# Reshaping a nanobody against a bacterial hexapeptide repeat protein

The target, a bacterial transferase hexapeptide repeat protein from Bacillota: MCNYDNVILDIAPVTIGNHCMLATHVQIYSAYHPLDPAGREAFIGLGKPVTLGDDVWVGGGSVILPGVTLGNNVIVGANSTVTKSFGDNVIIAGNPARILRENPNKFQK

The starting nanobody: QVQLVESGGGLVQPGRSLRLSCAASGYTLSLYPNAWYRQAPGKQRELVASIVSKSKINYADSVKGRFTISRDNGKNTVYLQMNSLKPEDTAVYYCNVDQDDYWGQGTQVTVSS

Backbone model:
């Protein structure tokens, strides 16, 4: 389920699993430009897939960067910047996002 | 302290199989991406396989259909099952956790007649 004002930039695939919730103003980017000025002046667009597993809850105002894969049962705290991938059963937050604690999965999948 | 211990390497003939193991201590593997990389002499280290969850697994094109990554959360161990080995698979294989943050010491795999 997505709330209003989400932005999904999907030059590469953005895959979202079942029972996911995106709060308001979540931004998912699968696209970026080269770091060098010459590449940017040439309008070179690059893509890395973004994948969210099942039961992912992304807090409002959070940004997910290109190439990120999140596992299952992941909570992303509000106003976080997710710059790298995380596994299953975690609560992450911050800029850059880090694990705050485990999020136990009481239902086996 | 985080420690990663690889095992299972060795010298084998082409067409045979090996199973690499990476046992972790100091943290829970399932909270992080796990991967196997390899580096042949004179070549850059390359991704072989990665696992984020049992349904989120990637392989290099050169090993698809021959190699299988898996994880046993109860033993906190990630595996690489390597079937139909070729001389081109000769390399030091490294276990990696949390992308670039934690690396094992490596285990040598040599595939030769």
């Amino acid at each position: 389920m997505c709330n209003y004002d989400n932005v999904i930039l999907d030059i590469a695939p953005v895959t979202i699993g079942n029972h996911c919730m995106l709060a308001t103003h979540v931004q998912i980017y699968s696209a970026y430009h080269p770091l060098d000025p010459a590449g940017r002046e040439a309008f070179i667009g690059l893509g890395k897939p973004v994948t969210l597993g099942d039961d992912v809850w992304v807090g409002g105002g959070s940004v997910i960067l290109p190439g990120v894969t999140l596992g299952n049962n992941v909570i992303v705290g509000a106003n976080s910047t997710v710059t790298k991938s995380f596994g299953d059963n975690v609560i992450i937050a911050g800029n850059p996002a880090r694990i705050l604690r485990e999020n136990p999965n009481k239902f086996q999948k | 302290q985080v420690q990663l211990v690889e095992s299972g390497g060795g010298l084998v003939q082409p067409g045979r199989s090996l199973r690499l193991s990476c046992a972790a201590s100091g943290y829970t593997l399932s909270l992080y991406p796990n991967a196997w990389y390899r580096q042949a002499p004179g070549k850059q280290r390359e991704l072989v396989a990665s696992i984020v969850s049992k349904s989120k697994i990637n392989y290099a094109d050169s090993v698809k259909g021959r190699f299988t990554i898996s994880r046993d959360n109860g033993k906190n161990t990630v595996y690489l099952q390597m079937n139909s080995l070729k001389p081109e698979d000769t390399a030091v294989y490294y276990c990696n956790v949390d992308q670039d943050d934690y690396w094992g010491q490596g285990t040598q795999v040599t595939v030769s007649s």

The site spans the target's loops around Thr69 and from Thr83 to Asp88, with strand residues Thr51, Val90, Ile99 and Glu102. The nanobody's CDR1 lies along the middle, CDR2 meets the two threonines at 51 and 69, and CDR3 faces target Lys84.

Every structure and binding effect here comes from computation, and none is measured. Numbering runs sequentially along each chain rather than by an antibody scheme. All swaps are in the binder, and each mutant is compared with the baseline, the best design so far.

## 1. Leu31→Ala/Val52→Asp

Binder Leu31 shares a backbone hydrogen bond with target Gly87 and rests against target Val90 and Glu102, while binder Val52 leans on target Thr69. What happens when one shrinks and the other becomes charged?

Predicted binding is much weaker, and no reliable pose emerges. Losing nonpolar contact at either position could be responsible.

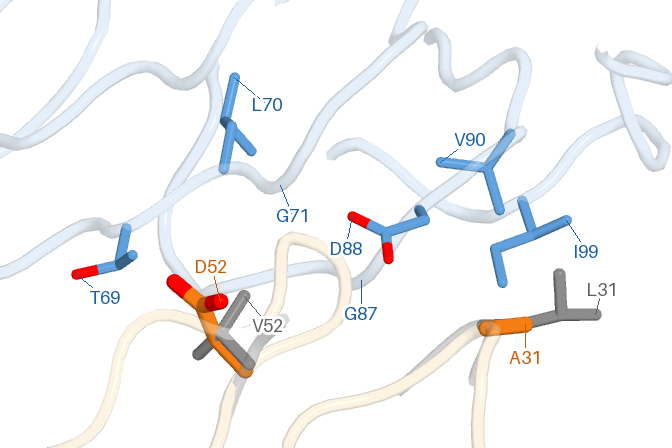
Leu31→Ala/Val52→Asp overlaid on the baseline pose near target Thr69, Gly87 and Val90, with old side chains gray, new ones orange and target residues blue. Dashes in these pictures mark polar contacts in a single prediction; the text follows the consensus of the predictions, so the two can differ.

## 2. Val52→Thr/Ser53→Leu/Asp101→Phe

Binder Val52 touches target Thr69, Ser53 grazes target Asn72 and Asp88, and Asp101 forms a salt bridge with target Lys84. How does this trio of swaps fare?

The predicted effect is strongly negative, with no dependable pose. Phenylalanine cannot form the salt bridge, but added polarity at 52 or bulk at 53 may also matter.

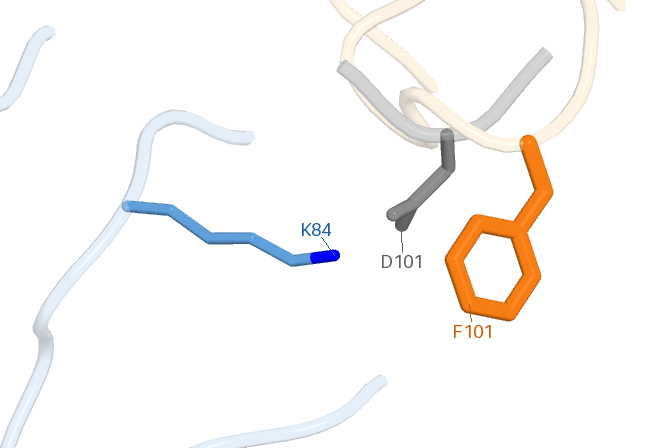
Asp101→Phe overlaid on the baseline pose beside target Lys84.

## 3. Leu31→Ile/Asp98→Glu

Binder Leu31 sits against target Val90 and Glu102, and Asp98 pairs with target Lys84. What comes of moving one side chain's branch and lengthening the other?

Predicted affinity is far lower, and the binder cannot be placed with confidence. Both swaps preserve chemical character, so geometry is the likely issue.

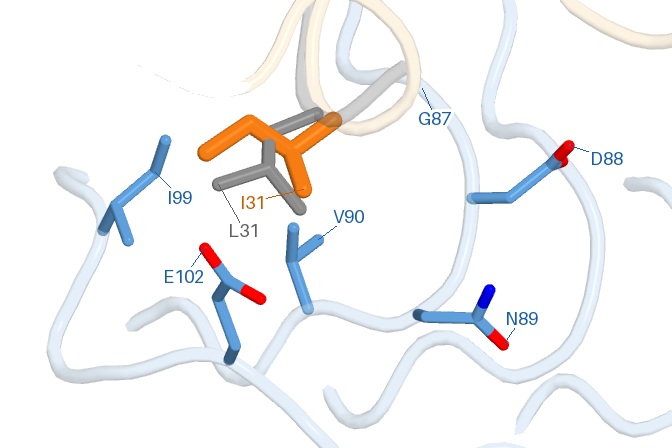
Leu31→Ile near target Gly87, Val90, Ile99 and Glu102.

## 4. Leu31→Ile/Lys56→Phe/Gln99→Asp

Binder Leu31 touches target Val90 and Glu102, Lys56 lies on target Thr51 and Thr69, and Gln99 hydrogen-bonds to target Ser85's backbone. What do isoleucine, a ring and an acid do here?

The predicted effect is positive, and this mutant becomes the baseline. Phe56 also reaches target Gly53 and Gly71, Ile31 adds target Ile99, and binder Thr28 gains a hydrogen bond to target Glu102. Asp99 loses the Ser85 bond and only brushes target Lys84. The ring plausibly suits the open surface that glycines leave, though no swap is isolated. Since Ile31 is tolerated here, suspicion for mutant 3 shifts toward Glu98.

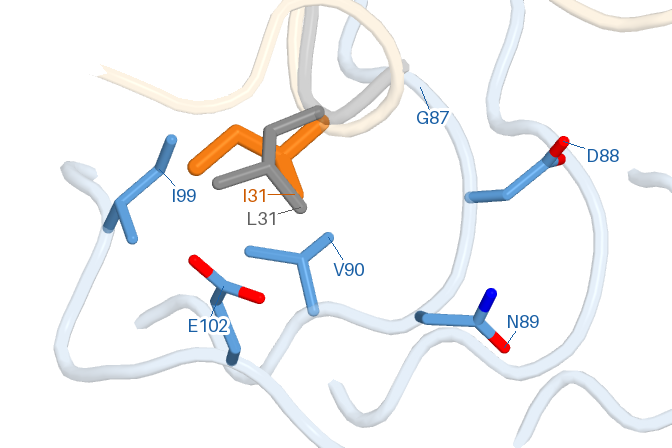
Leu31→Ile among target Gly87, Val90, Ile99 and Glu102.

## 5. Ser30→Asp/Pro33→Leu

Binder Ser30 makes a backbone hydrogen bond with target Asp88, and Pro33 nestles against target Ser85 and Phe86. How does CDR1 respond to an acid and a leucine?

The pair is expected to hurt. Asp30 loses the backbone bond, Leu33 touches only Ser85, and binder Arg71 loses a salt bridge to target Asp88. Binder Thr28 and Ile31 also let go of target Glu102. An acid near Asp88 may push the loop away.

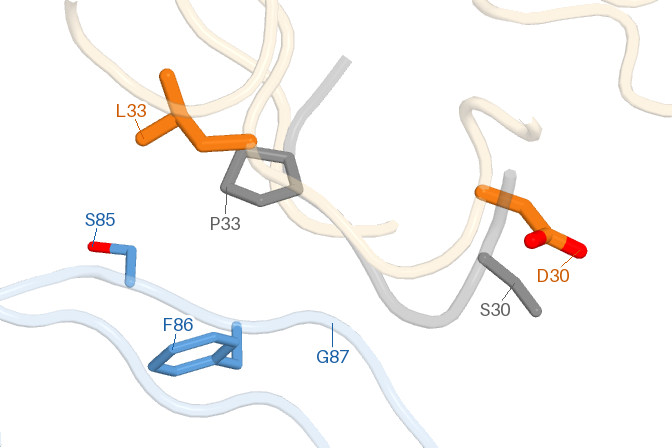
Ser30→Asp/Pro33→Leu beside target Ser85, Phe86 and Gly87.

## 6. Ser30→Asn/Ile31→Leu/Ser53→Tyr

Binder Ser30 and Ile31 bond to the backbone of target Asp88 and Gly87, while Ser53 skims target Gly71, Asn72 and Asp88. Where do an amide, a restored leucine and a ring lead?

They lead to much weaker predicted binding and no trustworthy pose. Leu31 fits in the starting design, so crowding by Tyr53 or a change from Asn30 seems likelier.

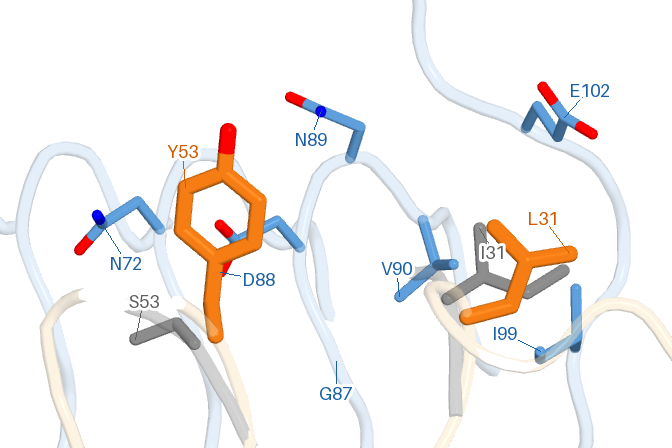
Ile31→Leu/Ser53→Tyr near target Asn72, Asp88 and Val90.

## 7. Ile31→Leu/Ser53→Gly

Binder Ile31 contacts target Val90, Ile99 and Glu102, and Ser53 has only glancing contacts around target Asn72 and Asp88. What if leucine returns and 53 loses its side chain?

Predicted affinity is higher, and both swaps enter the baseline. Binder Lys54 gains a backbone hydrogen bond to target Asp88, and Ser55 bonds to target Asn72. The Thr28 bond, the Arg71 salt bridge and position 31's contact with target Val90 are lost. Glycine may let CDR2 settle closer.

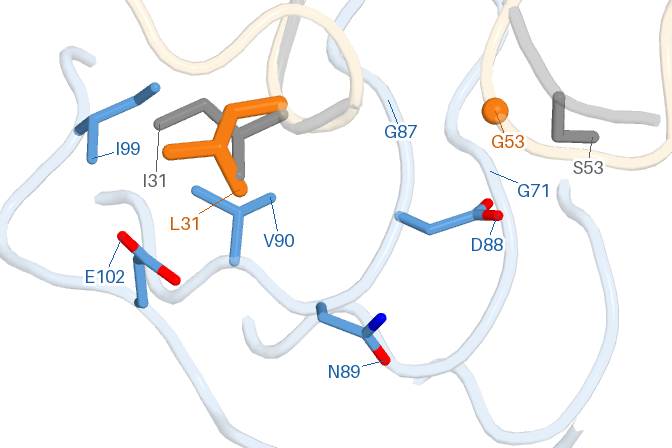
Ile31→Leu/Ser53→Gly near target Gly87, Asp88 and Ile99.

## 8. Val52→Ser/Phe56→Tyr

Binder Val52 and Phe56 share target Thr69, and the ring also covers target Thr51, Gly53 and Gly71. What does a hydroxyl at each position do?

The swaps are expected to hurt badly, and the pose becomes uncertain. Burying a hydroxyl without a partner is costly, which could apply to either.

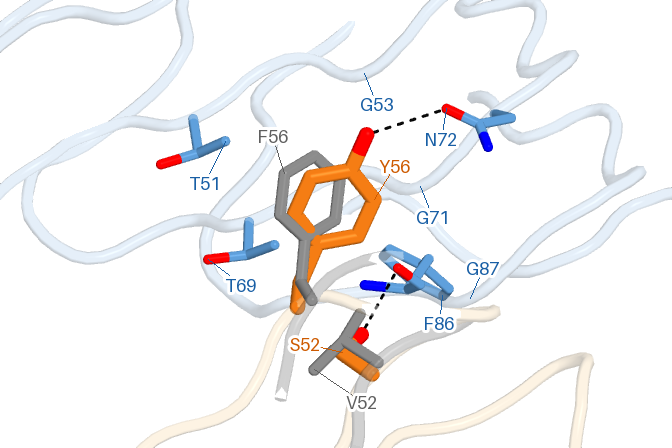
Val52→Ser/Phe56→Tyr near target Thr51, Thr69 and Gly71.

## 9. Ser30→Gln/Leu31→Ile/Asp98→Glu

Binder Ser30 bonds to target Asp88's backbone, Leu31 touches target Ile99 and Glu102, and Asp98 pairs with target Lys84. How do these three swaps add up?

Predicted binding is weaker. Gln30 adds a hydrogen bond to target Asn89, Ile31 regains target Val90, and binder Thr28 bonds to target Glu102 again. Glu98, however, holds no steady contact. The longer acid probably misses Lys84, outweighing the gains in CDR1.

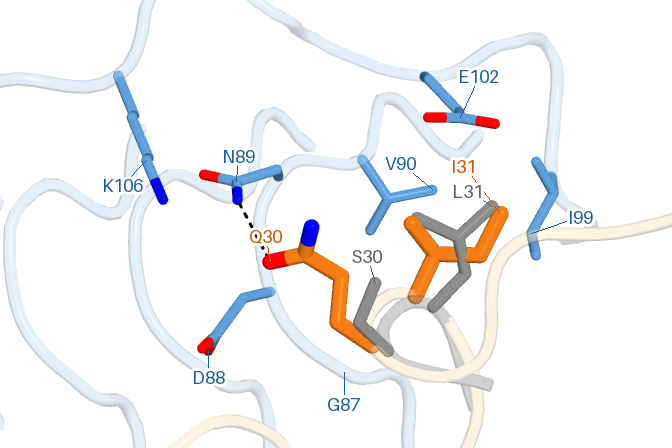
Ser30→Gln/Leu31→Ile near target Asp88, Asn89, Val90 and Glu102.

## 10. Pro33→Thr/Phe56→Leu

Binder Pro33 touches target Ser85, and Phe56 spans target Thr51, Gly53, Thr69 and Gly71. What follows when both rings become branched chains?

The predicted effect is sharply negative, leaving no convincing pose. Leucine may cover too little of the patch, although Thr33 could contribute.

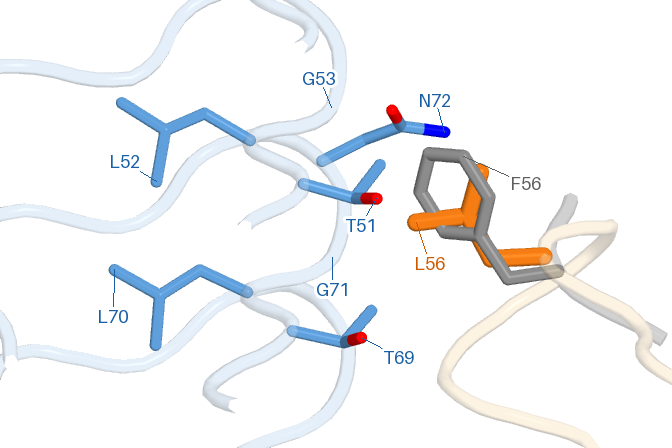
Phe56→Leu near target Thr51, Gly53, Thr69 and Gly71.

## 11. Leu31→Phe/Tyr32→Arg

Binder Leu31 and Tyr32 both rest on target Ile99. What happens with a ring at 31 and a positive charge at 32?

Predicted affinity is essentially unchanged, so the baseline stays. Phe31 adds target Val90, while Arg32 lies along target Lys84, Ser85 and Phe86 and bonds to Ser85's backbone. That brings like charges together, and binder Asp98 loses its salt bridge to Lys84. Gains and losses appear to cancel.

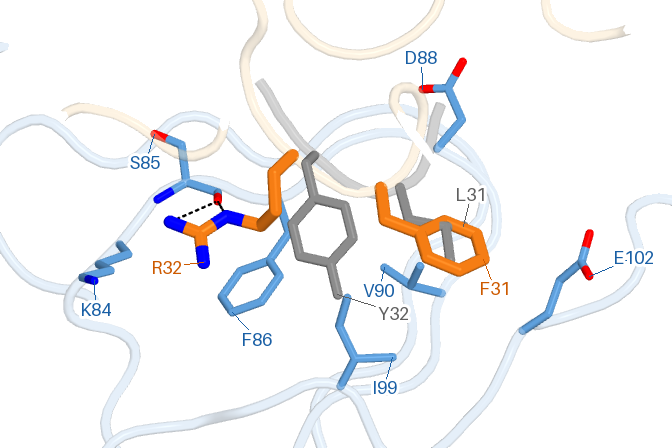
Leu31→Phe/Tyr32→Arg near target Lys84, Ser85, Val90 and Ile99.

## 12. Ser30→Gly/Pro33→Arg

Binder Ser30 holds target Asp88 through its backbone, and Pro33 meets target Ser85. How does a more flexible CDR1 carrying an arginine fare?

These swaps are expected to help, and both join the baseline. Arg33 keeps the Ser85 contact, binder Tyr32 gains target Phe86, and binder Phe56 reaches target Asn72. Yet Gly30 gives up the backbone bond, and binder Ser55 loses its bond to Asn72. The loops may settle differently, but the contacts do not clearly explain the gain.

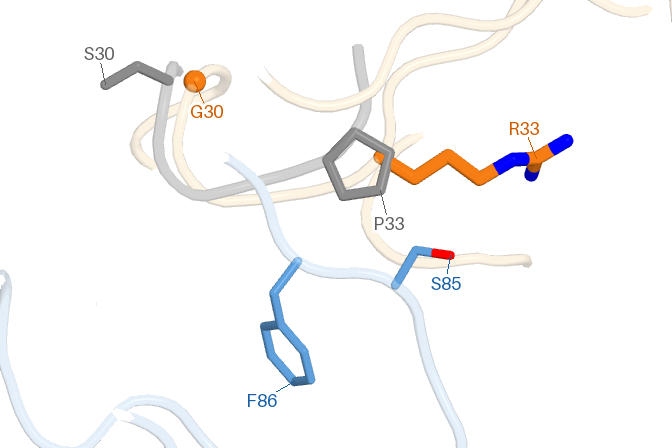
Ser30→Gly/Pro33→Arg beside target Ser85 and Phe86.

## 13. Leu31→Pro/Gly53→Phe

Binder Leu31 bonds to target Gly87's backbone and touches target Val90, Ile99 and Glu102. Binder Gly53 just brushes target Gly87 and Asp88. What does a ring at each position bring?

Predicted binding is far weaker, with no credible pose. Proline constrains the backbone and lacks an amide hydrogen, while phenylalanine probably crowds position 53.

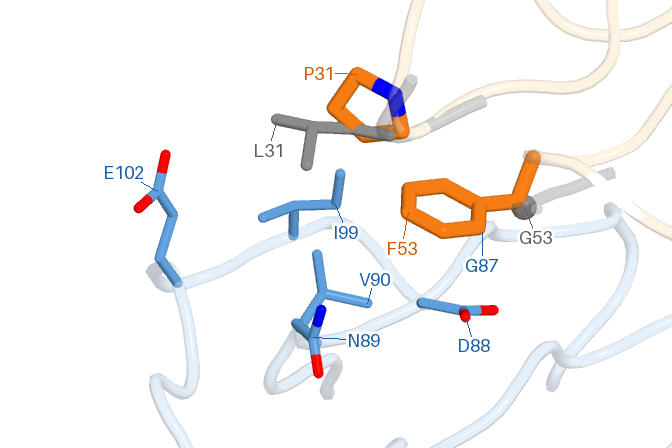
Leu31→Pro/Gly53→Phe near target Gly87, Asp88 and Val90.

## 14. Val52→Asp/Asp98→Glu

Binder Val52 still leans on target Thr69, and Asp98 pairs with target Lys84. What do these two acids do in the current baseline?

Predicted affinity is much lower, and no pose is well supported. Both swaps have appeared only in losing mutants, so a buried charge at 52 and a misplaced one at 98 are each plausible causes.

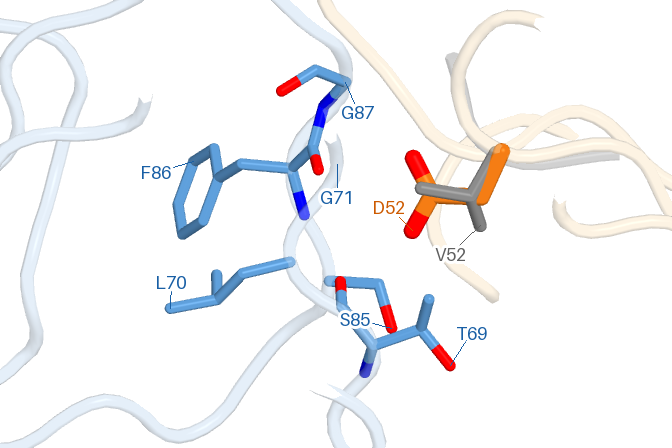
Val52→Asp overlaid on the baseline pose near target Thr69, Leu70 and Gly71.

## 15. Phe56→Leu/Asp99→Ile

Binder Phe56 covers target Thr51, Gly53, Thr69, Gly71 and Asn72. Binder Asp99 now lies against target Lys84 and bonds to Ser85's backbone. How do two aliphatic replacements perform?

The predicted effect is heavily negative. Leu56 retains only Thr69, Ile99 makes just a backbone hydrogen bond to Lys84, and binder Asp101 loses its salt bridge. Both ends of the interface seem to loosen.

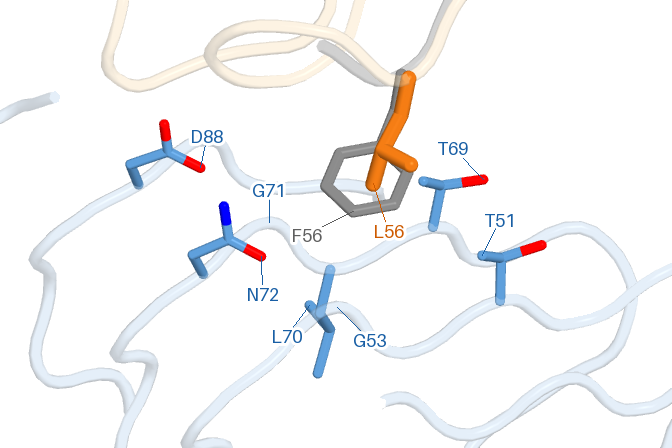
Phe56→Leu near target Thr51, Thr69, Gly71 and Asn72.

## 16. Gly30→Asn/Ser55→Leu/Phe56→Val

Binder Gly30 skims target Gly87 and Asp88, Ser55 grazes target Asn72, and Phe56 covers the patch around target Thr69. What results from enlarging the first two and shrinking the third?

The combination is expected to hurt greatly. Asn30 restores the backbone bond to Asp88, but neither Leu55 nor Val56 keeps a steady contact, and binder Tyr32 leaves target Phe86. Losing the ring's broad coverage is the likeliest cause.

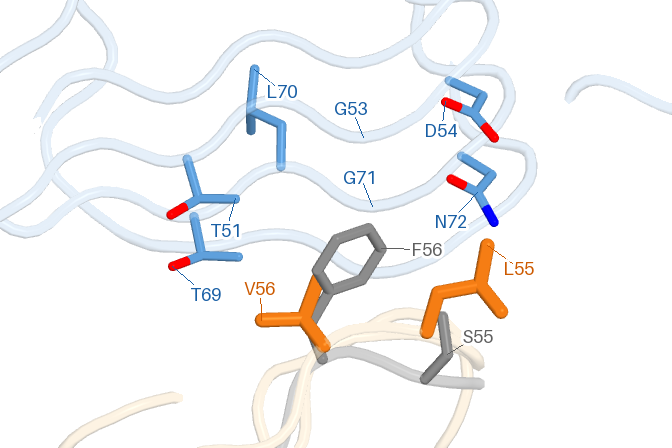
Ser55→Leu/Phe56→Val near target Thr51, Thr69 and Asn72.

## What this target wants

The best design overall is mutant 12, carrying Ser30→Gly/Pro33→Arg/Ser53→Gly/Lys56→Phe/Gln99→Asp. Its predicted binding is much stronger than the start's, and its modelled interface is confident.

Its sequence: QVQLVESGGGLVQPGRSLRLSCAASGYTLGLYRNAWYRQAPGKQRELVASIVGKSFINYADSVKGRFTISRDNGKNTVYLQMNSLKPEDTAVYYCNVDDDDYWGQGTQVTVSS

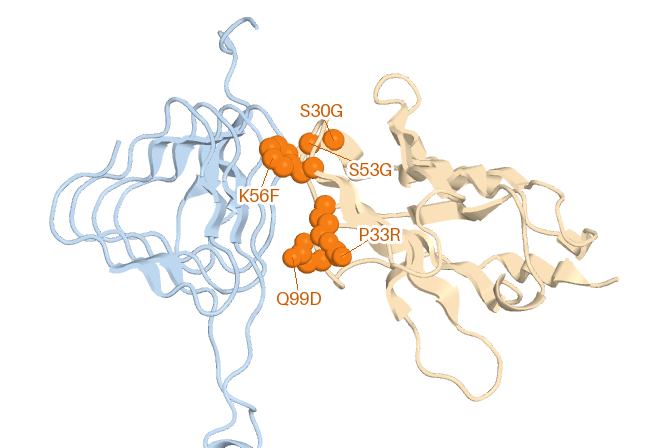
The final complex, with the target pale blue, the binder pale orange and side chains that differ from the start as orange spheres.

Because swaps always come in groups, single-position preferences are inferences. In CDR1, the predictions favor a sizeable hydrophobic residue at 31, covering target Val90, Ile99 and Glu102 while its backbone bonds to target Gly87. Leucine serves, and isoleucine and phenylalanine can fit. Binder Tyr32 meets target Phe86 and Ile99, and Gly30 with Arg33 is the favored pairing around them.

In CDR2, they favor valine at 52 against target Thr69, glycine at 53, a backbone bond from Lys54 to target Asp88, and phenylalanine at 56 across the threonine and glycine patch. In CDR3, they favor short acids around target Lys84, with Asp98 and Asp101 forming salt bridges and Asp99 alongside.

The predictions argue against alanine or proline at 31, polar residues at 52, bulk at 53, replacing Phe56, lengthening Asp98, and trading CDR3's acids for hydrophobic side chains.